User: What surface does this nanobody cover on its target, a YdhG-like domain-containing protein from Chryseobacterium?

Target: MNPIQEYFYRIDEPARSTLLFLRKKILESDPENITETLSFGLPFFKFKKKMLCYLYYSKKHKKHYISFYHGDRLDHPLLISEGRKKFKILLIDENEDLPVELILSLIMEVKKHIKF

Starting nanobody: DVQLVESGGGLVQPGGSLRLSCAASGFDISDYAMGWFRQAPGKEREFIGAIFDDLEFVYYAVSEKGRFTISRDNSKNTLYLQMNSLRPEDTAVYYCAAYSDSSLSDSGFNPDYWGQGTLVTVSS

Backbone model:
Amino acid sequence: MNPIQEYFYRIDEPARSTLLFLRKKILESDPENITETLSFGLPFFKFKKKMLCYLYYSKKHKKHYISFYHGDRLDHPLLISEGRKKFKILLIDENEDLPVELILSLIMEVKKHIKF
Amino acid sequence: DVQLVESGGGLVQPGGSLRLSCAASGFDISDYAMGWFRQAPGKEREFIGAIFDDLEFVYYAVSEKGRFTISRDNSKNTLYLQMNSLRPEDTAVYYCAAYSDSSLSDSGFNPDYWGQGTLVTVSS
């Protein structure tokens, strides 16, 4: 089992299945340009080698989240900064439908702000 | 000009504590991932850990049994390394570093900017 897959399989259900589905949808949205890495122990997603987002767990909210780079350029009621300057997070409720369309639209917005 | 200046190094007895500071100028540390490294005499530079622009995420590469804590104060544009229960093996030059987004997720930990270093000596 590769290290990235091992990260997700250490997470208890139902969050594991939700996050694995999210991982799949992110990669499928742009299979030629989005890559994943396990960096600093966490899943990172990159667009043409530039950071897009990463997944982690919030002890404060007791929920997993996706963190978007260039979050200062993103505007949506569900995004939370909590003192972050360049990132905003979207909490993932494992007991609700995953808002895949919203997440993918936010990733598309991040791409617009990447400088090469 | 980007500049990182470490301070707080010095001589300390085994079991003691030190808090290192890294003052940044020419950029806002909240825009970067920030890290600490050290280099003992005759050794290669060793990654200690990094803090991202996410208050809940600090990564530690060195197993120090919880002796080291990385933090930052964005209002002072300063990164900190709290070192407790120091041992002679911790004697090294300690470096502050900053990562661009292109180097952030690389397992090689190749920072774009480095400080001059501050010497920590733990007396035997």

Expert: It covers several strands and two loops. The target's strands present Phe44, Lys46, Met51, Tyr54, Tyr56, Tyr69 and Phe87; one loop carries Phe40 and Gly41, and the other the basic run Arg84, Lys85 and Lys86. Numbering is sequential along each chain, with no antibody scheme. All structures and binding changes here are computed, not measured.

User: For the first round, how does the S105G, F109S variant bind compared with the start?

Expert: It is predicted to bind about equally, so the start remains the running best. In CDR3, binder Ser105 rests against target Phe44 and Lys46 and makes a backbone hydrogen bond to target Ser39. Glycine gives these up, but binder Asp106 gains a bond to that serine, which may compensate. Binder position 109 makes little contact either way.

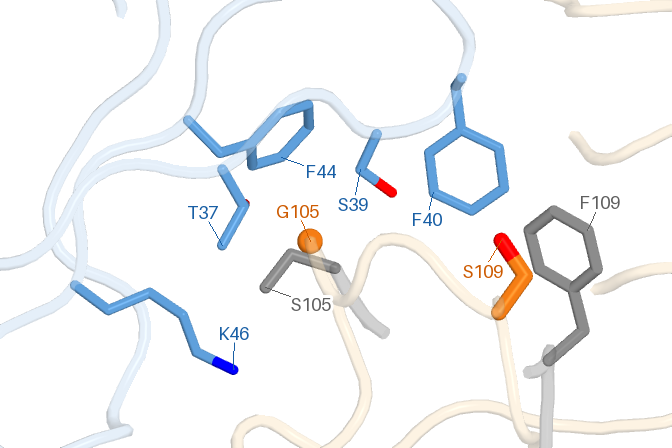
S105G and F109S near target Ser39, Phe40, Phe44 and Lys46, with old side chains gray, new ones orange and target residues blue. Here and below, any dashes link polar atoms that lie close in one sampled model; the text counts only contacts that most of the models share.

User: What would you anticipate from D54V with Y59V?

Expert: A decline in predicted binding. In CDR2, binder Asp54 forms a salt bridge with target Arg84, while binder Tyr59 lies against target Phe40 and Gly41. Valine offers neither charge nor ring, a plausible cause, though the variant cannot be placed reliably.

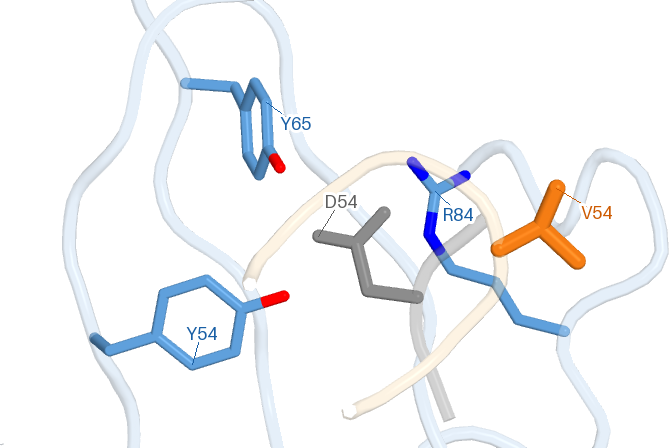
D54V, overlaid on the earlier pose, near target Tyr54, Tyr65 and Arg84.

User: What is the expected outcome of D28Y with F57L?

Expert: Binding is likely impaired. The mutations remove binder Asp28, which pairs with target Lys85, and the ring of binder Phe57, which meets target Tyr56. Either loss could matter, and the new arrangement is uncertain.

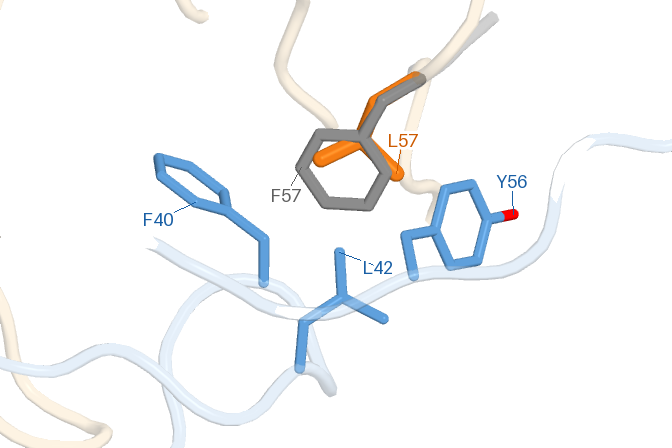
F57L beside target Phe40, Leu42 and Tyr56.

User: Would S30G with D53G make a stronger or weaker binder?

Expert: Weaker, by prediction. Binder Ser30 touches target Lys85, and binder Asp53 hydrogen-bonds to that lysine's backbone. Two glycines may shed these contacts and loosen their loops, but no dependable structure emerges to show it.

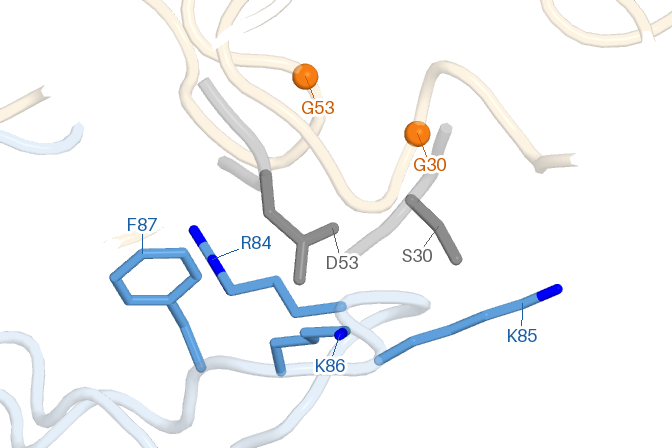
D53G and S30G near target Arg84, Lys85, Lys86 and Phe87.

User: Does F52I with L55G weaken binding?

Expert: No, it greatly strengthens predicted binding, and this variant becomes the running best. Binder Ile52 sits against target Phe40 as the phenylalanine does, and binder position 55 only grazes target Glu82 and Arg84 before and after.

The gains appear elsewhere: binder Glu56 bonds to the backbone of target Lys59, binder Phe57 reaches target Tyr54, and binder Asp101 meets target Met51. A smaller hydrophobic side chain and a flexible glycine may let CDR2 settle better, though neither mutation can be credited alone.

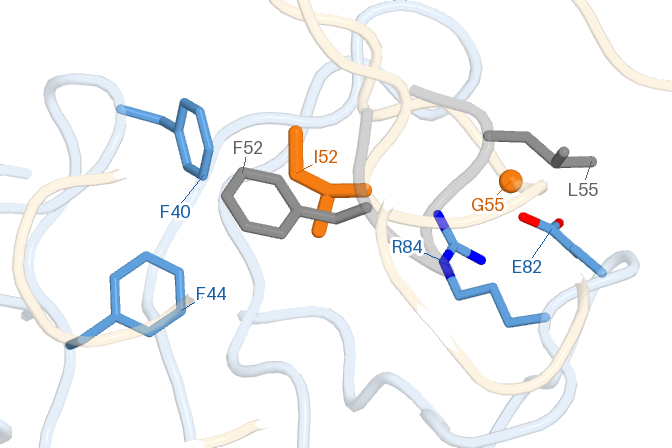
F52I and L55G with target Phe40, Phe44, Glu82 and Arg84.

User: Would I52D with D101I disrupt binding?

Expert: Yes, severe disruption is predicted, with no trustworthy pose. Replacing binder Ile52 would put a charge against target Phe40, where shedding its water is probably costly. Binder Asp101, which lies against target Met51 and Tyr69, simultaneously loses its polar end.

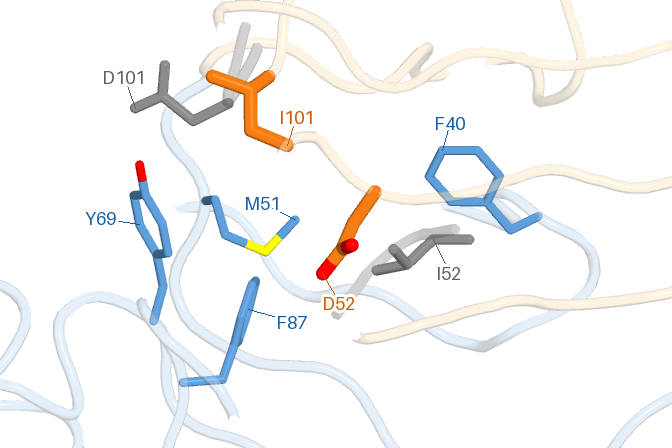
D101I and I52D among target Phe40, Met51, Tyr69 and Phe87.

User: How does the D106N, G108R variant compare with the running best?

Expert: It is expected to bind more weakly. Binder Asp106 has a salt bridge to target Lys46, which neutral asparagine hardly contacts. Binder Arg108 leans on target Phe40 more than glycine does, and binder Asp101 gains a hydrogen bond to target Tyr69. The lost bridge and added positive charge near a basic surface may outweigh both.

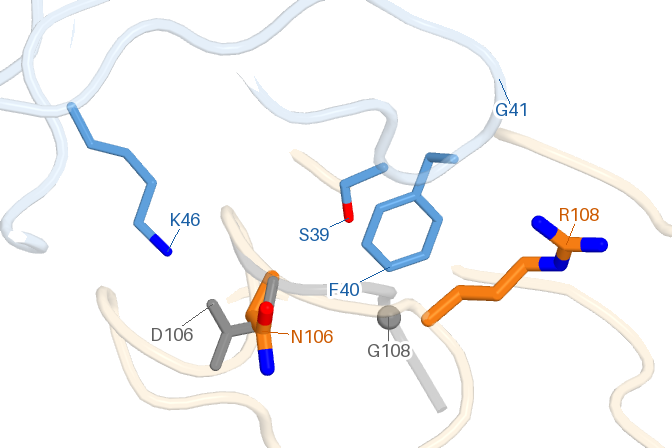
D106N and G108R near target Ser39, Phe40, Gly41 and Lys46.

User: What would you anticipate if G55V and E56Q were made?

Expert: A large decline in computed binding. Binder Glu56 hydrogen-bonds to target Ser58 and the backbone of target Lys59 and Lys60, whereas glutamine holds no lasting contact. Binder Val55, like glycine, only skims the surface, and binder Asp53 loses its bonds to target Tyr54 and Arg84. Branched valine may resist a loop shape that glycine allows.

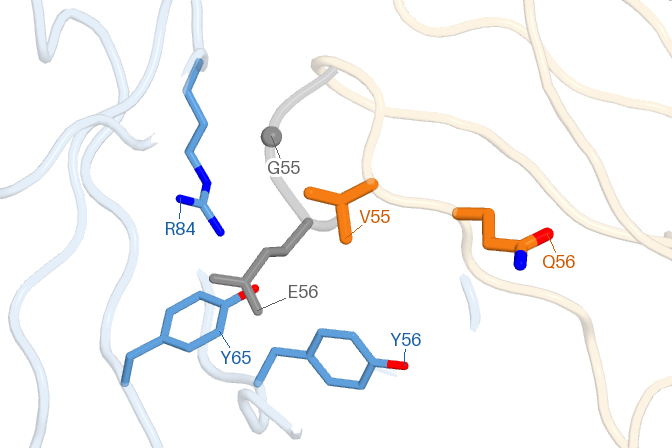
E56Q and G55V near target Tyr56, Tyr65 and Arg84, with the old binder overlaid on the new pose.

User: Give the expected outcome of S30T with I52T.

Expert: Binding is likely much impaired, and the variant's placement is unresolved. In the running best, binder Ser30 hydrogen-bonds to target Lys85 and binder Ile52 contacts target Phe40. Threonine branches like isoleucine but is shorter and polar, so it probably suits that ring less well; its extra methyl at binder position 30 may also interfere.

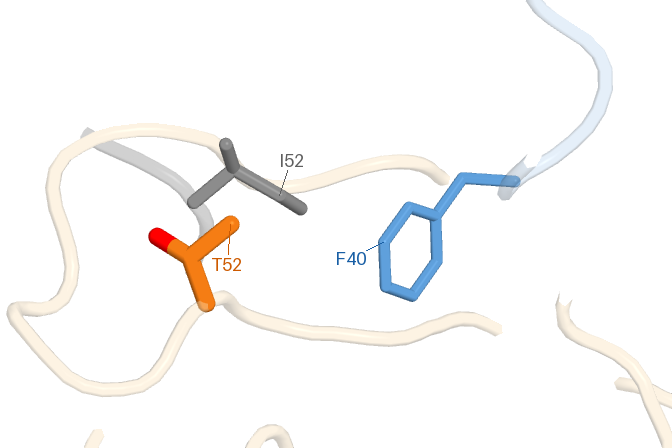
I52T beside target Phe40.

User: With S30D and S105Y, would you call the binder stronger or weaker?

Expert: Far weaker, according to the prediction. Binder Ser105 fits against target Phe44, Lys46 and Met51, with a backbone bond to target Thr37, and tyrosine may be too bulky there. The bond from binder Ser30 to target Lys85 is also at risk. Without a reliable pose, both explanations are tentative.

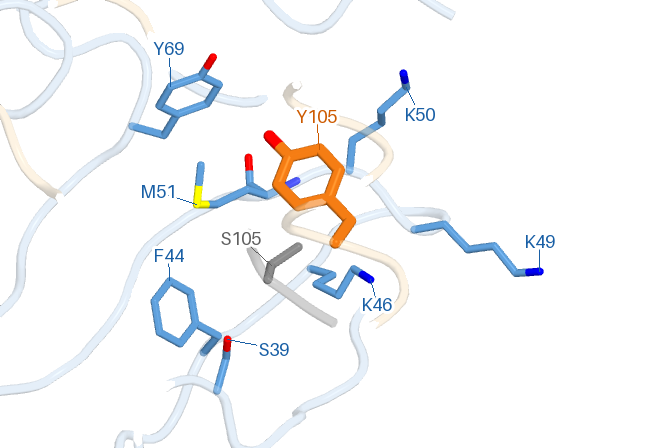
S105Y, overlaid on the earlier pose, among target Phe44, Lys46, Met51 and Tyr69.

User: Do S102E and G108E weaken binding?

Expert: No, they strengthen it in the model, and both join the running best. Where glycine makes only glancing contact, binder Glu108 lies against target Phe40 and hydrogen-bonds to its backbone. Binder Glu102, like serine, merely brushes target Lys46, Lys49 and Lys50, although its charge may complement them at a distance. Binder Asp31 and Asp101 also gain hydrogen bonds to target Lys86 and Tyr69, respectively. Each mutation's share is unknown.

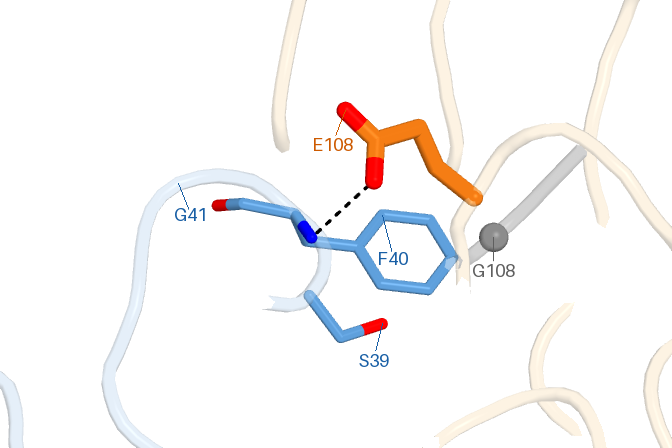
G108E beside target Ser39, Phe40 and Gly41.

User: Would S30E with S105K disrupt binding?

Expert: Yes, predicted binding falls sharply. Binder Glu30 loses serine's hydrogen bond to target Lys85, and binder Asp28 and Asp31 lose their salt bridges to it. Binder Lys105 makes a backbone bond to target Lys46 but gives up serine's fit against target Phe44 and Met51. The longer side chains may displace both loops.

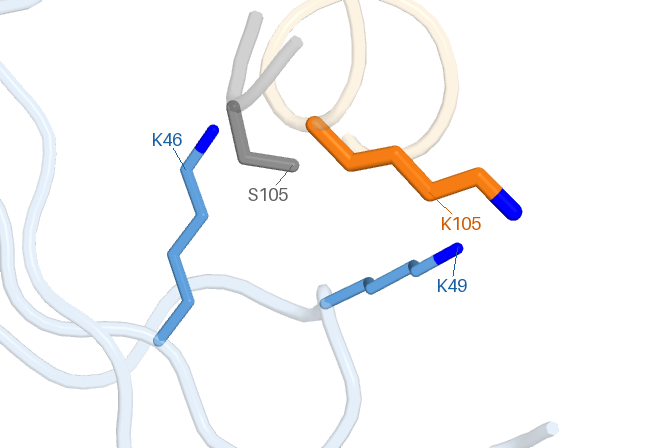
S105K near target Lys46 and Lys49, with the old binder overlaid on the new pose.

User: Describe how the Y59R, Y99S variant binds.

Expert: It is predicted to bind far more weakly than the running best. Both binder tyrosines contact target Phe40, and binder Tyr59 also covers target Gly41. Removing both rings probably strips nonpolar contact from that loop, though the model settles on no convincing arrangement.

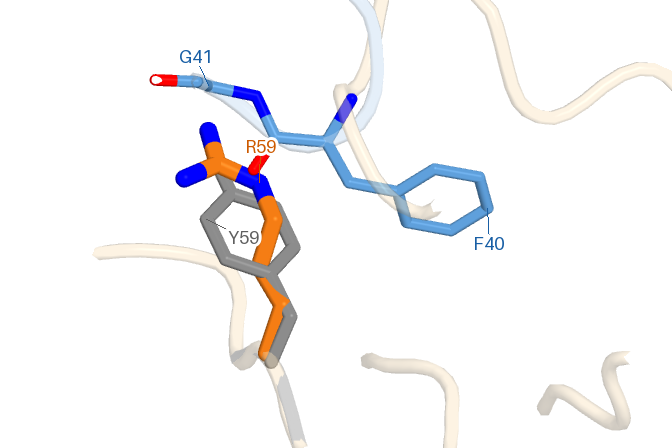
Y59R, overlaid on the earlier pose, beside target Phe40 and Gly41.

User: What outcome would you anticipate for Y99V with E102D?

Expert: A steep predicted decline. Binder Val99 loses tyrosine's contact with target Phe40, presumably for lack of reach. Binder Asp102 gains a hydrogen bond to target Tyr69 that glutamate lacks, but backbone bonds to target Thr37, Ser39 and Lys86 disappear elsewhere.

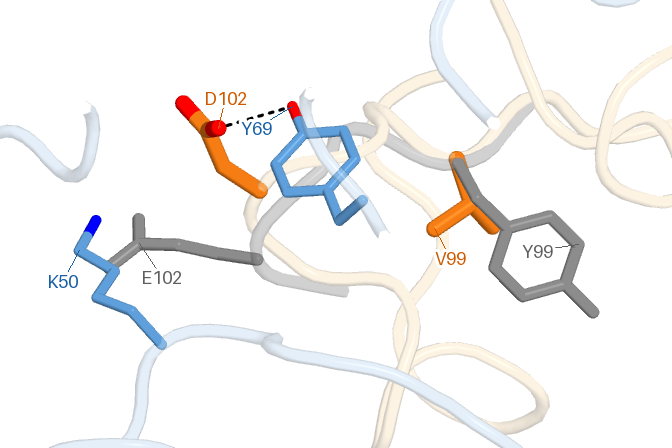
E102D and Y99V with target Lys50 and Tyr69, the old binder overlaid on the new pose.

User: What is expected from A50Y with D106H?

Expert: Binding is likely far poorer. Binder Ala50 is already against target Phe40, so tyrosine may crowd it, while histidine cannot replace the negative charge that binder Asp106 offers target Lys46. The variant's own contacts are too uncertain to describe.

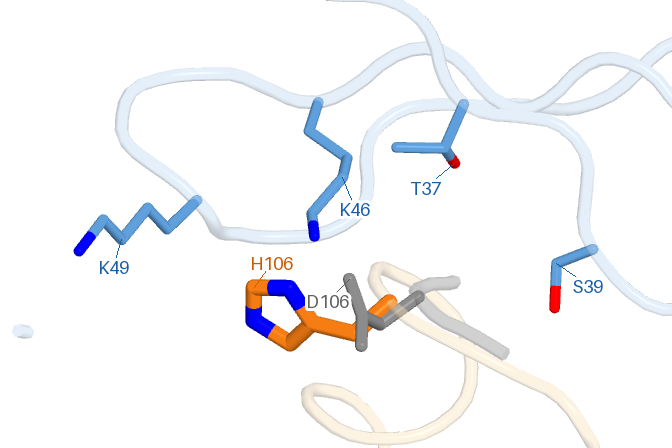
D106H, overlaid on the earlier pose, near target Thr37, Ser39, Lys46 and Lys49.

User: Would Y99W with L104F give a stronger or weaker binder?

Expert: Stronger, as modelled, and this becomes the running best. Binder Trp99 keeps tyrosine's contact with target Phe40. Binder Phe104 retains leucine's backbone bond to target Ser39 and its contacts with target Phe40, Phe44 and Met51, and also reaches target Tyr54 and Phe87. Larger rings plausibly fill this aromatic patch better, although the round does not separate their effects.

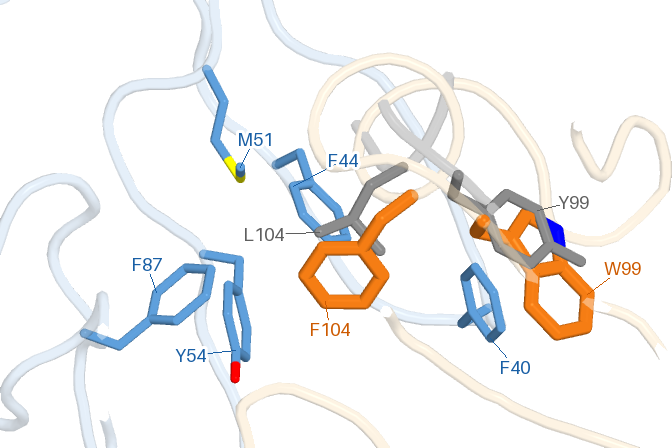
L104F and Y99W among target Phe40, Phe44, Met51, Tyr54 and Phe87.

User: Does W99Y with D101L weaken binding?

Expert: Yes, it is predicted to. Either ring at binder position 99 meets target Phe40. Binder Asp101 hydrogen-bonds to target Tyr69 and forms a salt bridge with target Lys86; leucine touches both, plus target Phe87, but makes neither bond. Binder Phe104 also loses its hold on target Ser39 and Tyr54. The added nonpolar contact apparently cannot repay these losses.

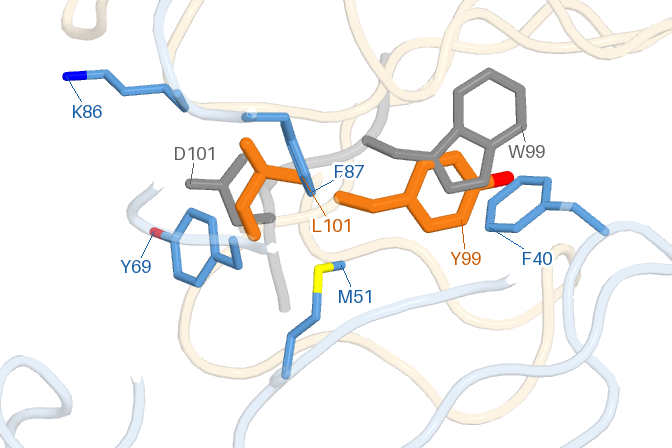
D101L and W99Y with target Phe40, Tyr69, Lys86 and Phe87.

User: Would V58I with D101W disrupt binding?

Expert: Yes, computed binding is weaker. Binder Trp101 lies against target Tyr69, Lys86 and Phe87 without aspartate's polar bonds, again suggesting that those bonds matter. Binder Ile58 only grazes target Tyr56, where valine sits closely, and binder Ile52 loses contact with target Phe40.

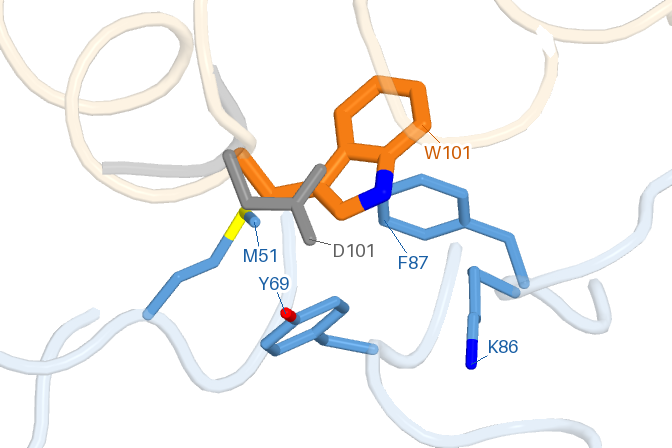
D101W among target Met51, Tyr69, Lys86 and Phe87.

User: Which design ranks highest overall?

Expert: The variant carrying F52I, L55G, Y99W, S102E, L104F and G108E. Its predicted binding is far better than the start's, and its interface is modelled with confidence.

Final sequence: DVQLVESGGGLVQPGGSLRLSCAASGFDISDYAMGWFRQAPGKEREFIGAIIDDGEFVYYAVSEKGRFTISRDNSKNTLYLQMNSLRPEDTAVYYCAAWSDESFSDSEFNPDYWGQGTLVTVSS

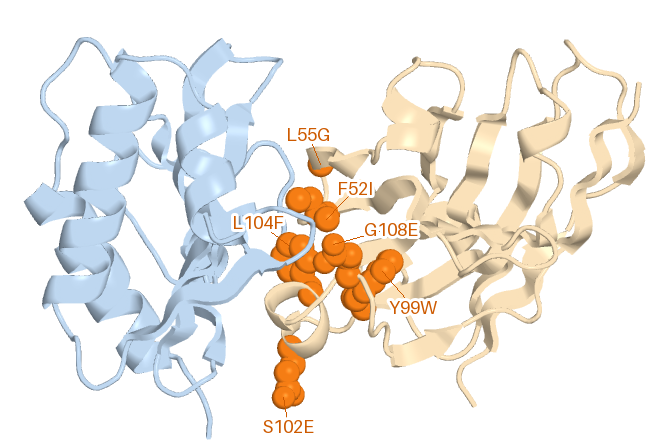
The final complex, with the target pale blue, the binder pale orange and side chains that differ from the start as orange spheres.

User: What does this target want from a binder?

Expert: The predictions favor a nonpolar enclosure for target Phe40 and its aromatic neighbors. On the binder, that means small Ala50, hydrophobic Ile52 and rings at 47, 99 and 104, with Glu108 bonding to the target loop's backbone.

Around this core, they favor acidic partners for the target's basic residues: binder Asp28 and Asp31 for target Lys85, binder Asp53 and Glu56 for target Arg84, binder Asp101 for target Lys86, and binder Asp106 for target Lys46. They also favor keeping binder Ser30, Gly55 and a small residue at 105.

Because the mutations come in pairs, each single-position preference is an inference. With that caution, the predictions argue against polar residues at binder position 52, small ones at 99, bulk at 50 or 105, and trading a paired acid for a hydrophobic side chain.